# Reshaping a minibinder against glycine cleavage system H protein

The target is glycine cleavage system H protein from Eubacteriales.

Target sequence: MKIGEWDFPEELLYDDHHQWLKREDETVTVGLTDYGQYTRGDILYLSLPEAGAQVKAGEAVGSLETGKWVGRFYAPQTGEICAVNAEVLANTRLINQDPYGQGWLFKMKTHLFEGQLLMSVEQLKVWLDRELEREKACDV

Starting binder sequence: GRLERFFEVAYEALKRSPERAEEIVRRFLRLAVERGLSDDFRVQKAKRKLLEALRKGASAEELAELMEKIIEVASRVSDEADEVVEEFIRQQ

Predicted starting complex, target first:
């Protein structure tokens, strides 16, 4: 589905940190959305979590830097980090060029799929429209 | 107050070493990440304005004002701002 100029696969789930989730059984793959990578810019530095780490939903698990953005990315679910994408460490541009494919950030195992702020693409459209209005109105 | 002291320290560091402005600004932002300063959308907008000003070659005063703005906005939404201020001042 296209929201504005950005693509959002209909089969994915989305959080309120501009991250996508793909669930396959108890494994969740996480990456930045098309909007998330676009608004952050070209990734220059990336810190990924360690495989084996136990994390809670909403916990910051890594960081990234661009020419115009410095900040964190998050575990969308409680569980264990089971893989990180070594290819994006070697070529951070994959996050920008193929955010839903080769640009994934990490995978985690979760036994309980807790309903943090997870959205379908239809719910994401409503949420993103609201966020864009909120950001435009923000006087900082 | 804390914000005024933070501004003064940031301004003097940037004024003393204008060729190191990007290093100083990015080190401040990394410190904020390390100390868990909020990623609330208002704080993120303030961070983007700082990085944009840096890319445009903004003055030491403008950069220090924008760094102070990040602390001010973050203080409204989280408690971690004091640690970032104290550590930044210590590093200068």
């Amino acid at each position: 589905m296209k929201i504005g100029e950005w693509d959002f696969p209909e089969e994915l789930l989305y959080d309120d940190h501009h991250q996508w989730l793909k669930r396959e059984d108890e494994t969740v793959t996480v990456g930045l959305t098309d909007y998330g990578q676009y608004t952050r810019g070209d990734i220059l530095y990336l810190s990924l979590p360690e495989a084996g780490a136990q994390v809670k939903a909403g916990e910051a698990v890594g960081s990234l830097e661009t020419g115009k953005w410095v900040g964190r990315f998050y575990a969308p679910q409680t569980g264990e980090i089971c893989a990180v994408n070594a290819e994006v460490l070697a070529n951070t541009r994959l996050i920008n060029q193929d955010p839903y494919g080769q640009g994934w950030l990490f995978k985690m195992k979760t036994h309980l799929f807790e309903g943090q702020l997870l959205m379908s693409v239809e719910q994401l459209k409503v949420w993103l429209d609201r966020e864009l209005e909120r950001e435009k109105a923000c006087d900082v | 107050g804390r914000l005024e002291r933070f501004f003064e320290v940031a301004y003097e560091a940037l004024k003393r070493s204008p060729e190191r402005a990007e290093e100083i600004v990015r080190r401040f932002l990394r410190l904020a990440v390390e100390r868990g300063l909020s990623d609330d959308f208002r704080v993120q907008k303030a961070k983007r304005k700082l990085l944009e000003a840096l890319r445009k070659g903004a003055s030491a005063e403008e950069l220090a004002e924008l760094m102070e703005k990040i602390i001010e906005v973050a203080s409204r939404v989280s408690d971690e701002a004091d640690e970032v201020v104290e550590e930044f001042i210590r590093q200068q």

All structures and changes in binding described here are computed predictions, not experimental observations.

## Round 1: V33E/L51E

Binder Val33, in helix 2, rests against the target's Gly71 and Arg72, while Leu51, in helix 3, lies on its Lys68 and Trp69. Replacing both with glutamate puts the design far behind the starting binder in the prediction. No reliable bound arrangement emerges. Burying charge at formerly nonpolar contacts is probably costly, though either replacement could be responsible.

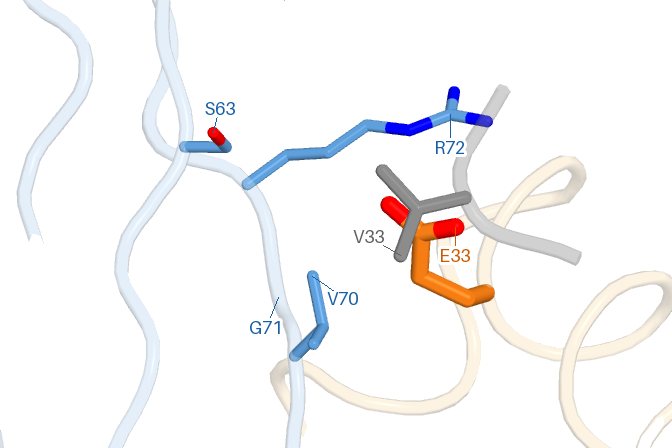
V33E beside target Val70, Gly71 and Arg72, with the old side chain gray, the new one orange and the target's residues blue. Dashes in these pictures mark polar contacts in a single prediction; some don't hold up in repeat predictions, and the text doesn't count them.

## Round 2: R42E

Arg42, in binder helix 3, touches Cys138 in the target's tail. With glutamate here, the design comes out behind in the prediction, and its placement becomes uncertain. The tail is acidic, so it may repel the new negative charge.

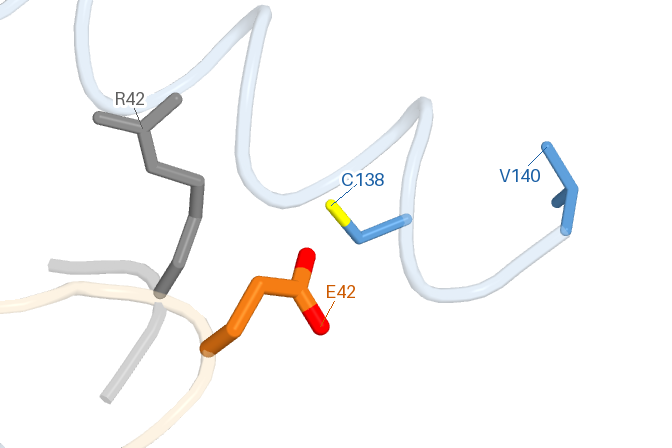
R42E with target Cys138 and Val140.

## Round 3: S38Y

Ser38, in the binder loop between helices 2 and 3, only grazes target Arg72. Tyrosine leaves the design behind in the prediction. The model finds no dependable fit, perhaps because the loop lacks room for an aromatic ring.

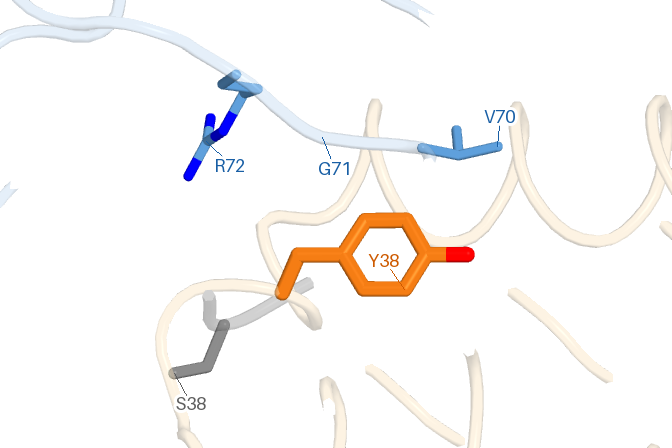
S38Y near target Val70, Gly71 and Arg72.

## Round 4: K49Y

Lys49, in binder helix 3, leans on target Val140 and hydrogen-bonds to its backbone. The tyrosine variant comes out about level in the prediction and is not kept.

The ring still touches Val140, without the hydrogen bond. Binder Lys47 gains a bond to the backbone of target Val70, while binder Gln44 and Lys69 lose their contacts. These changes may roughly cancel.

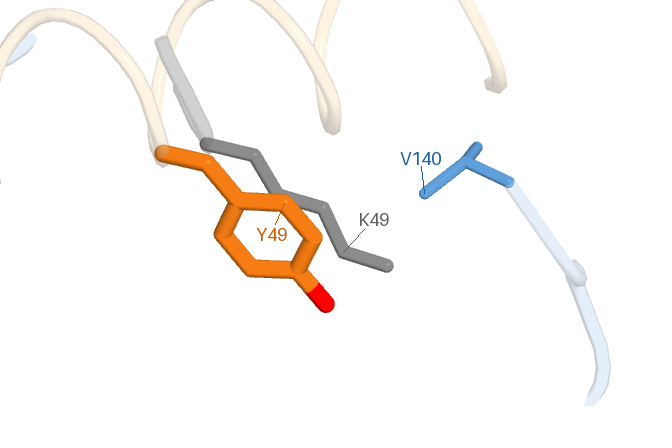
K49Y next to target Val140.

## Round 5: L51F

Binder Leu51, which lies against target Lys68 and Trp69, becomes phenylalanine. The design comes out ahead in the prediction and becomes the working design.

Phe51 keeps those contacts and also reaches target Gly67 and Val70. A broad, nonpolar ring probably covers this loop and the start of the next strand more fully than leucine can.

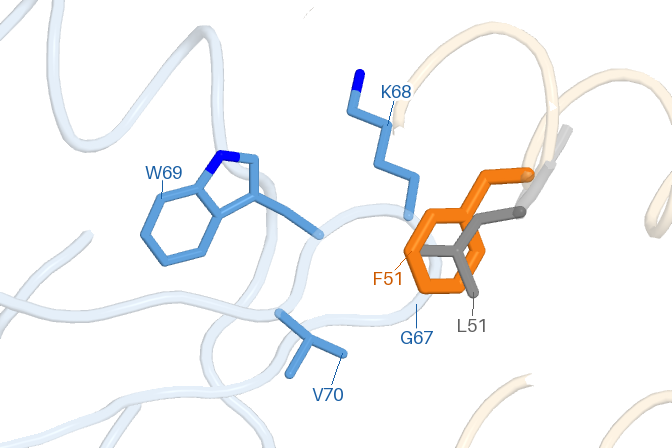
L51F against target Gly67, Lys68, Trp69 and Val70.

## Round 6: L37E/V73L

The backbone of binder loop residue Leu37 hydrogen-bonds to target Arg72, and Val73, in helix 4, touches target Val140. In the prediction, the pair of replacements falls behind the working design.

Glu37 only brushes Arg72, forming no salt bridge despite the opposite charges, while Leu73 still meets Val140. Binder Asp39 gains contact with target His17, but binder Arg26 loses a bond to the Gly67 backbone. The lost hydrogen bonds may outweigh the gains, though the replacements cannot be judged separately.

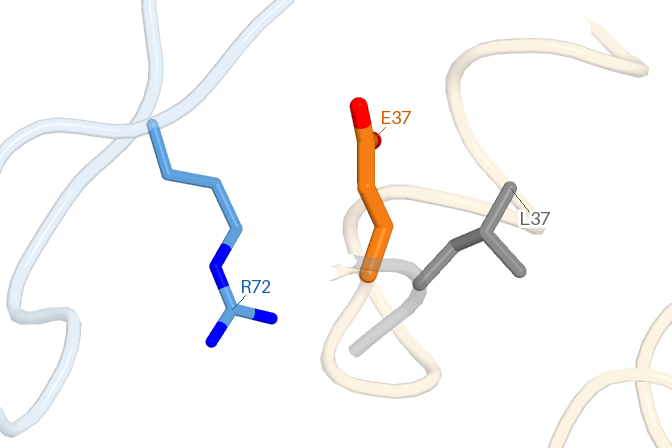
L37E beside target Arg72.

## Round 7: D39F/R42H

Binder loop residue Asp39 forms a salt bridge with target Arg72 and both touches and hydrogen-bonds to Tyr74. Binder Arg42 lies on target Cys138. Changing them to phenylalanine and histidine sends the design far behind in the prediction.

No trustworthy complex results. Phenylalanine cannot reproduce aspartate's polar bonds, and histidine lacks arginine's reach and dependable charge, so both may contribute.

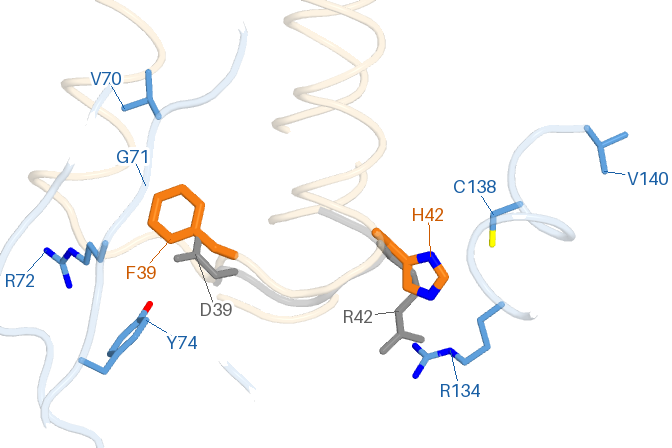
D39F/R42H with target Arg72, Tyr74, Arg134, Cys138 and Val140.

## Round 8: L37A/R48M

Binder Leu37 bonds to target Arg72 through its backbone, and Arg48, in helix 3, forms a salt bridge with target Glu135. With alanine and methionine in their places, the design comes out behind in the prediction.

Ala37 has no lasting contact, Met48 only skims target Lys68, and binder Arg26 loses its bond to Gly67. Removing the charge pair may hurt. Leucine's side chain may also help position the loop, since the backbone bond disappears here as in round 6.

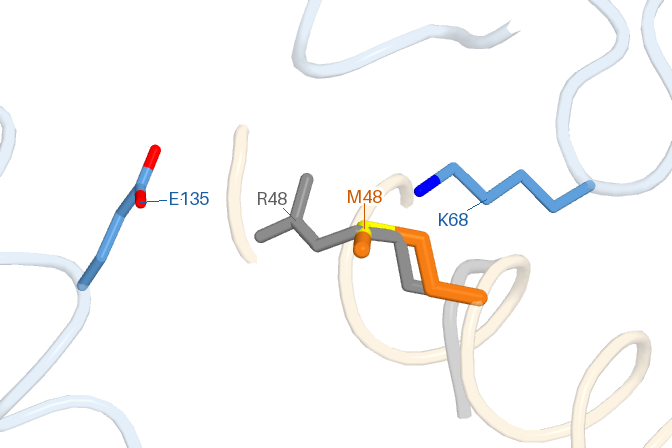
R48M with target Lys68 and Glu135.

## Round 9: R26K

Arg26, in binder helix 2, forms a salt bridge with target Glu65 and hydrogen-bonds to the backbones of Thr66 and Gly67. Lysine comes out far behind in the prediction, and the model cannot settle on a binding position.

Positive charge alone seems insufficient. Arginine's flat guanidinium group donates hydrogen bonds over a wider span, probably letting it engage the acid and the backbone together.

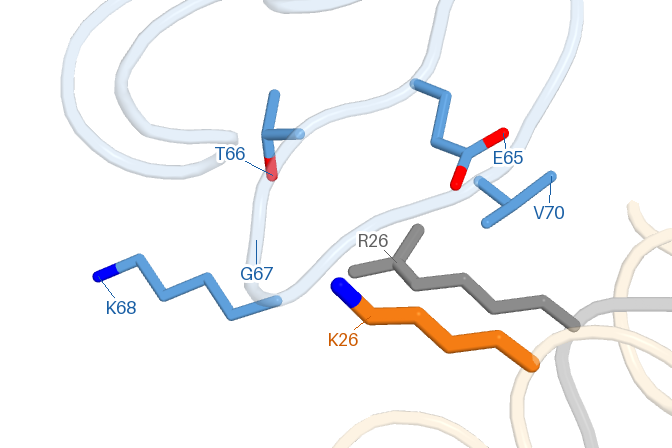
R26K near target Glu65, Thr66 and Gly67.

## Round 10: F51Q

Binder Phe51 covers the target from Gly67 to Val70. Replacing it with glutamine drops the design far behind in the prediction. No convincing interface remains, which suggests that this patch needs nonpolar coverage that even an uncharged amide cannot supply.

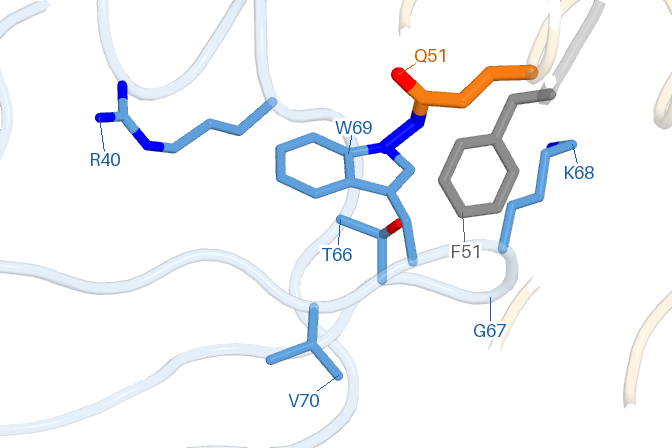
F51Q facing target Gly67, Lys68, Trp69 and Val70.

## Round 11: K47Q/E65R

Lys47, in binder helix 3, hydrogen-bonds to the backbone of target Val70. The binder's own Glu65, in helix 4, has no persistent target contact. Together the replacements come out ahead in the prediction, and both enter the working design.

Gln47 keeps the backbone bond and settles against target Trp69 and Val70, while Arg65 still makes no steady contact. Binder Arg48 trades its Glu135 salt bridge for a bond to the backbone of target Thr39. Binder Arg42 reaches Val140, and Arg26 loses its Gly67 bond. A neutral amide may suit this nonpolar patch, and Arg65 may complement the target's overall negative charge, but neither is tested alone.

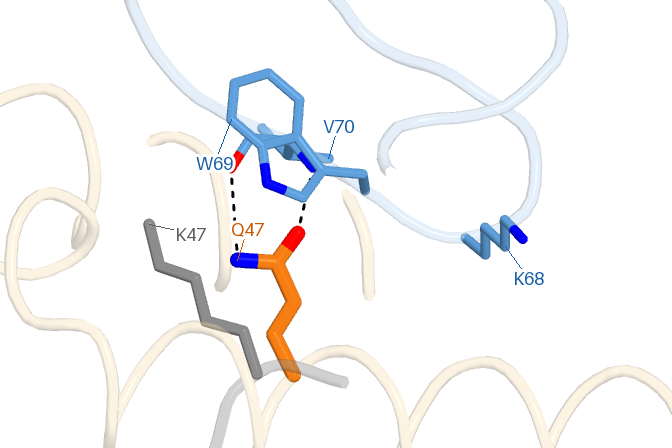
K47Q beside target Lys68, Trp69 and Val70.

## Round 12: V33A

Binder Val33, now touching target Val70, Gly71 and Arg72, is shortened to alanine. The prediction puts this variant ahead, and it becomes the working design.

Ala33 keeps Val70 and Gly71 but no longer meets Arg72. Binder Ser38 gains a bond to the Val70 backbone, Phe41 reaches target Glu135, and Gln44 touches Trp69. Losses include binder Asp39's salt bridge to Arg72 and Gln47's nonpolar contact with Val70. The smaller side chain may let the binder sit more snugly on the strand.

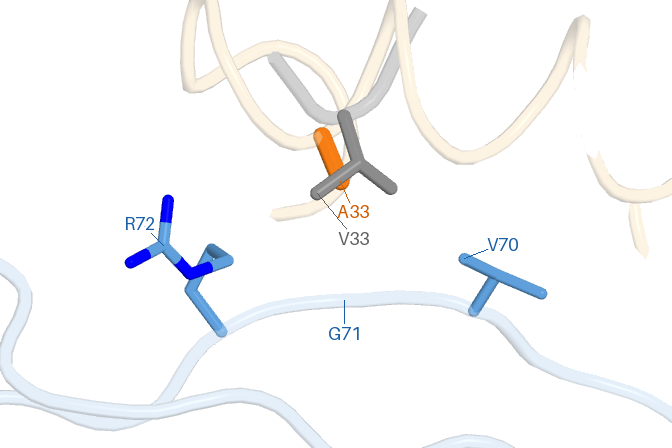
V33A against target Val70, Gly71 and Arg72.

## Round 13: D79P

Asp79, in binder helix 5, makes no regular contact with the target. Proline leaves the design about level in the prediction and is not adopted.

Pro79 also stays clear of the target, which probably explains the tolerance. Binder Arg26 picks up a contact with target Tyr45, to no evident benefit.

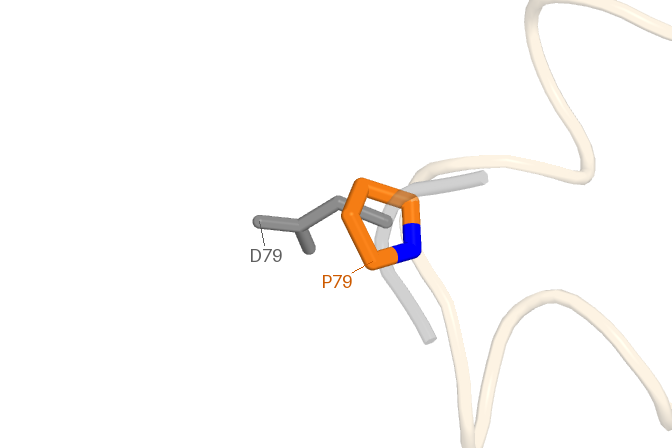
D79P, with no target residue close enough to be drawn.

## Round 14: R26Y/K45E

Binder Arg26 pairs with target Glu65 and bonds to the Thr66 backbone. Lys45, in helix 3, hydrogen-bonds to the backbones of target Glu135 and Cys138 and rests on Cys138 and Val140. The double replacement comes out behind in the prediction.

Tyr26 keeps the Thr66 bond and lies against Glu65 and Val70, but cannot form a salt bridge. Glu45 retains only the Val140 contact, as expected for a carboxylate that cannot donate hydrogen bonds. Either loss could explain the result.

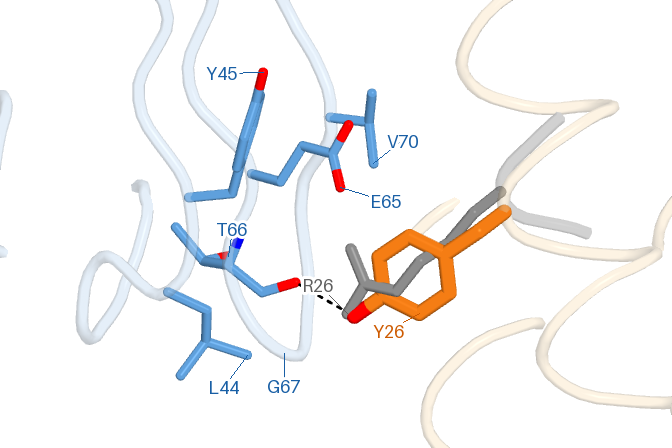
R26Y with target Tyr45, Glu65, Thr66 and Val70.

## Round 15: F51L

Binder Phe51, spanning target Gly67 to Val70, returns to leucine. The reversal lands behind the working design in the prediction.

Leu51 touches Gly67, Lys68 and Trp69 but misses Val70. Binder Ala33 and Ser38 also lose Val70, although Gln47 regains nonpolar contact with it. As in round 5, the ring's greater coverage seems to matter.

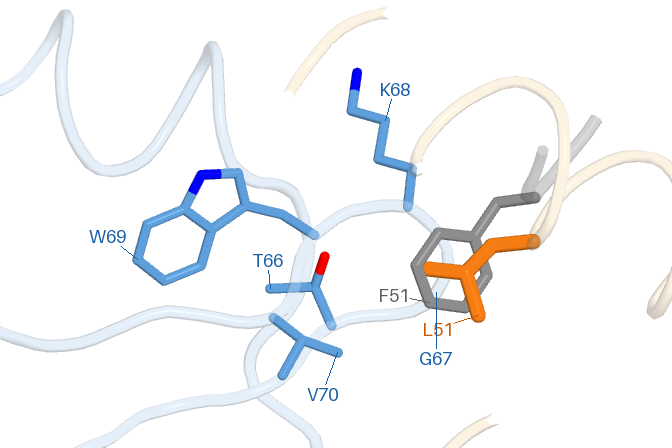
F51L against target Gly67, Lys68, Trp69 and Val70.

## Round 16: F41V/Q44M

In binder helix 3, Phe41 rests on target Arg134, Glu135 and Cys138, while Gln44 touches Trp69. With valine and methionine, the design finishes roughly even in the prediction, so the working design stays.

Val41 reaches only Glu135, whereas Met44 touches target Arg40 as well as Trp69. Binder Ser38 and Asp39 gain contacts with target Trp69 and His17, respectively. These gains may offset the lost ring.

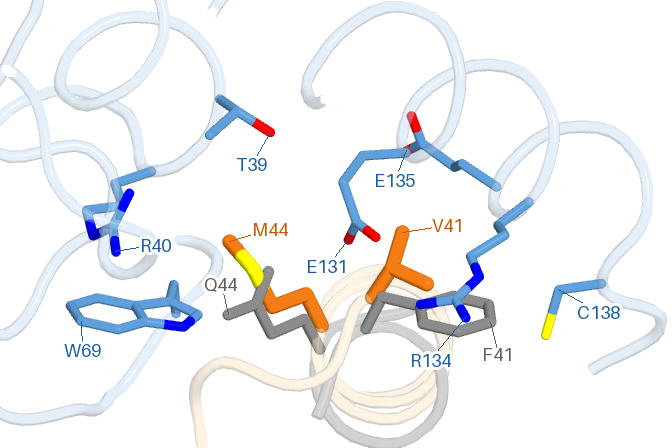
F41V/Q44M with target Arg40, Trp69, Arg134, Glu135 and Cys138.

## Round 17: R26H

Binder Arg26, which links target Glu65 and the Thr66 backbone, becomes histidine. This variant comes out far behind in the prediction.

His26 makes only glancing contact with Glu65, Thr66 and Val70, and binder Gln47 loses Trp69. Histidine is short and mostly neutral, so the result again points to a need for arginine's combination of reach, charge and hydrogen bonding.

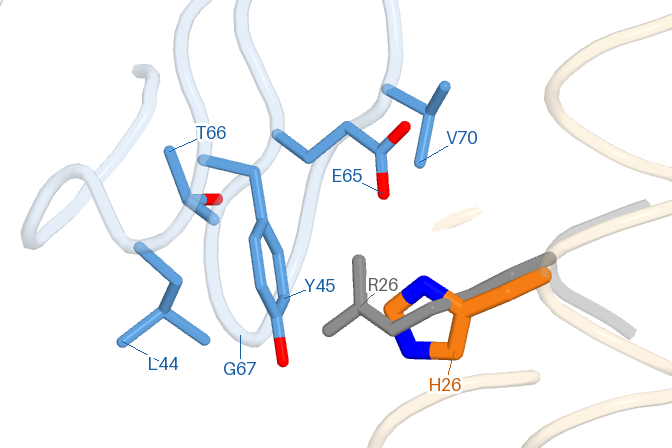
R26H near target Glu65, Thr66 and Val70.

## Round 18: K45R

Binder Lys45 bonds to the backbones of target Glu135 and Cys138 and touches Cys138 and Val140. Arginine makes little difference in the prediction and is not kept.

Arg45 preserves those bonds and adds one to the Val140 backbone, but gives up the nonpolar contact with Cys138. Either long, positive donor appears to suit the tail.

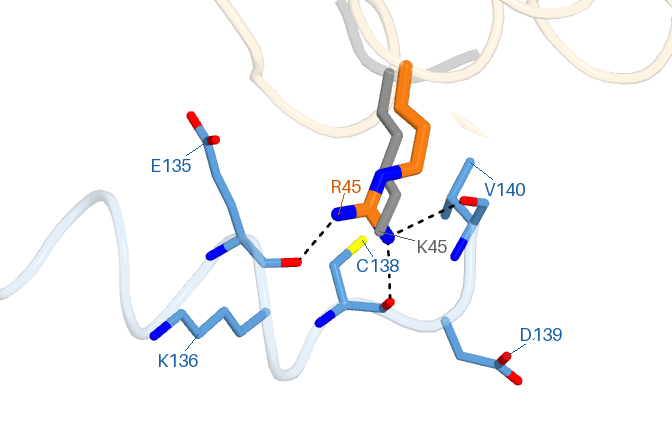
K45R with target Glu135, Cys138 and Val140.

## What the target wants from a binder

The best design is the one from round 12. It carries V33A/K47Q/L51F/E65R and comes out far ahead of the start in the prediction, with a confidently modelled interface.

Final binder sequence: GRLERFFEVAYEALKRSPERAEEIVRRFLRLAAERGLSDDFRVQKAQRKLFEALRKGASAEELARLMEKIIEVASRVSDEADEVVEEFIRQQ

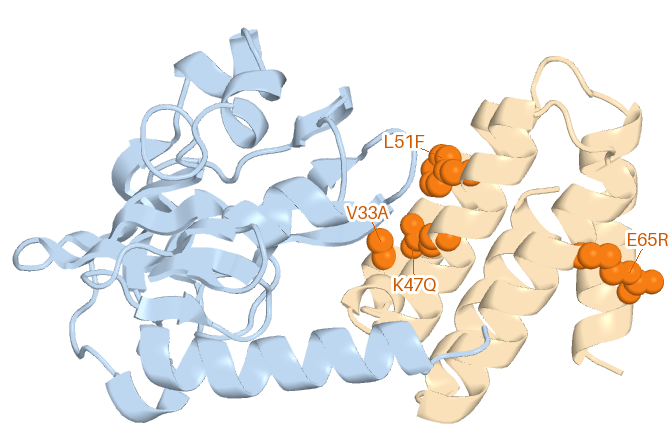
The final complex, with the target pale blue, the binder pale orange and the side chains that differ from the start as orange spheres.

The predictions favor a close fit along the target's stretch from Glu65 to Gly71. At binder position 26 they prefer arginine, which engages target Glu65 and the Thr66 backbone. They favor phenylalanine at 51 to cover target Gly67 to Val70, and a small alanine at 33 against Val70 and Gly71. Binder Gln47 bonds to the Val70 backbone, though its benefit cannot be separated from that of Arg65.

Toward the target's acidic end, from Glu135 to Val140, the predictions favor long, positive binder side chains: arginine at 42, lysine or arginine at 45, and probably arginine at 48. In the binder loop, they support keeping Leu37, the small Ser38 and Asp39, which bonds to target Tyr74, although 37 and 39 change only in paired replacements. Positions 49 and 79, and the 41/44 pair, tolerate the alternatives tried.

The changes that the predictions disfavor are replacing binder Arg26, even with lysine, putting a polar side chain at 51, crowding position 38 with a ring, and aiming negative charge at the target's tail.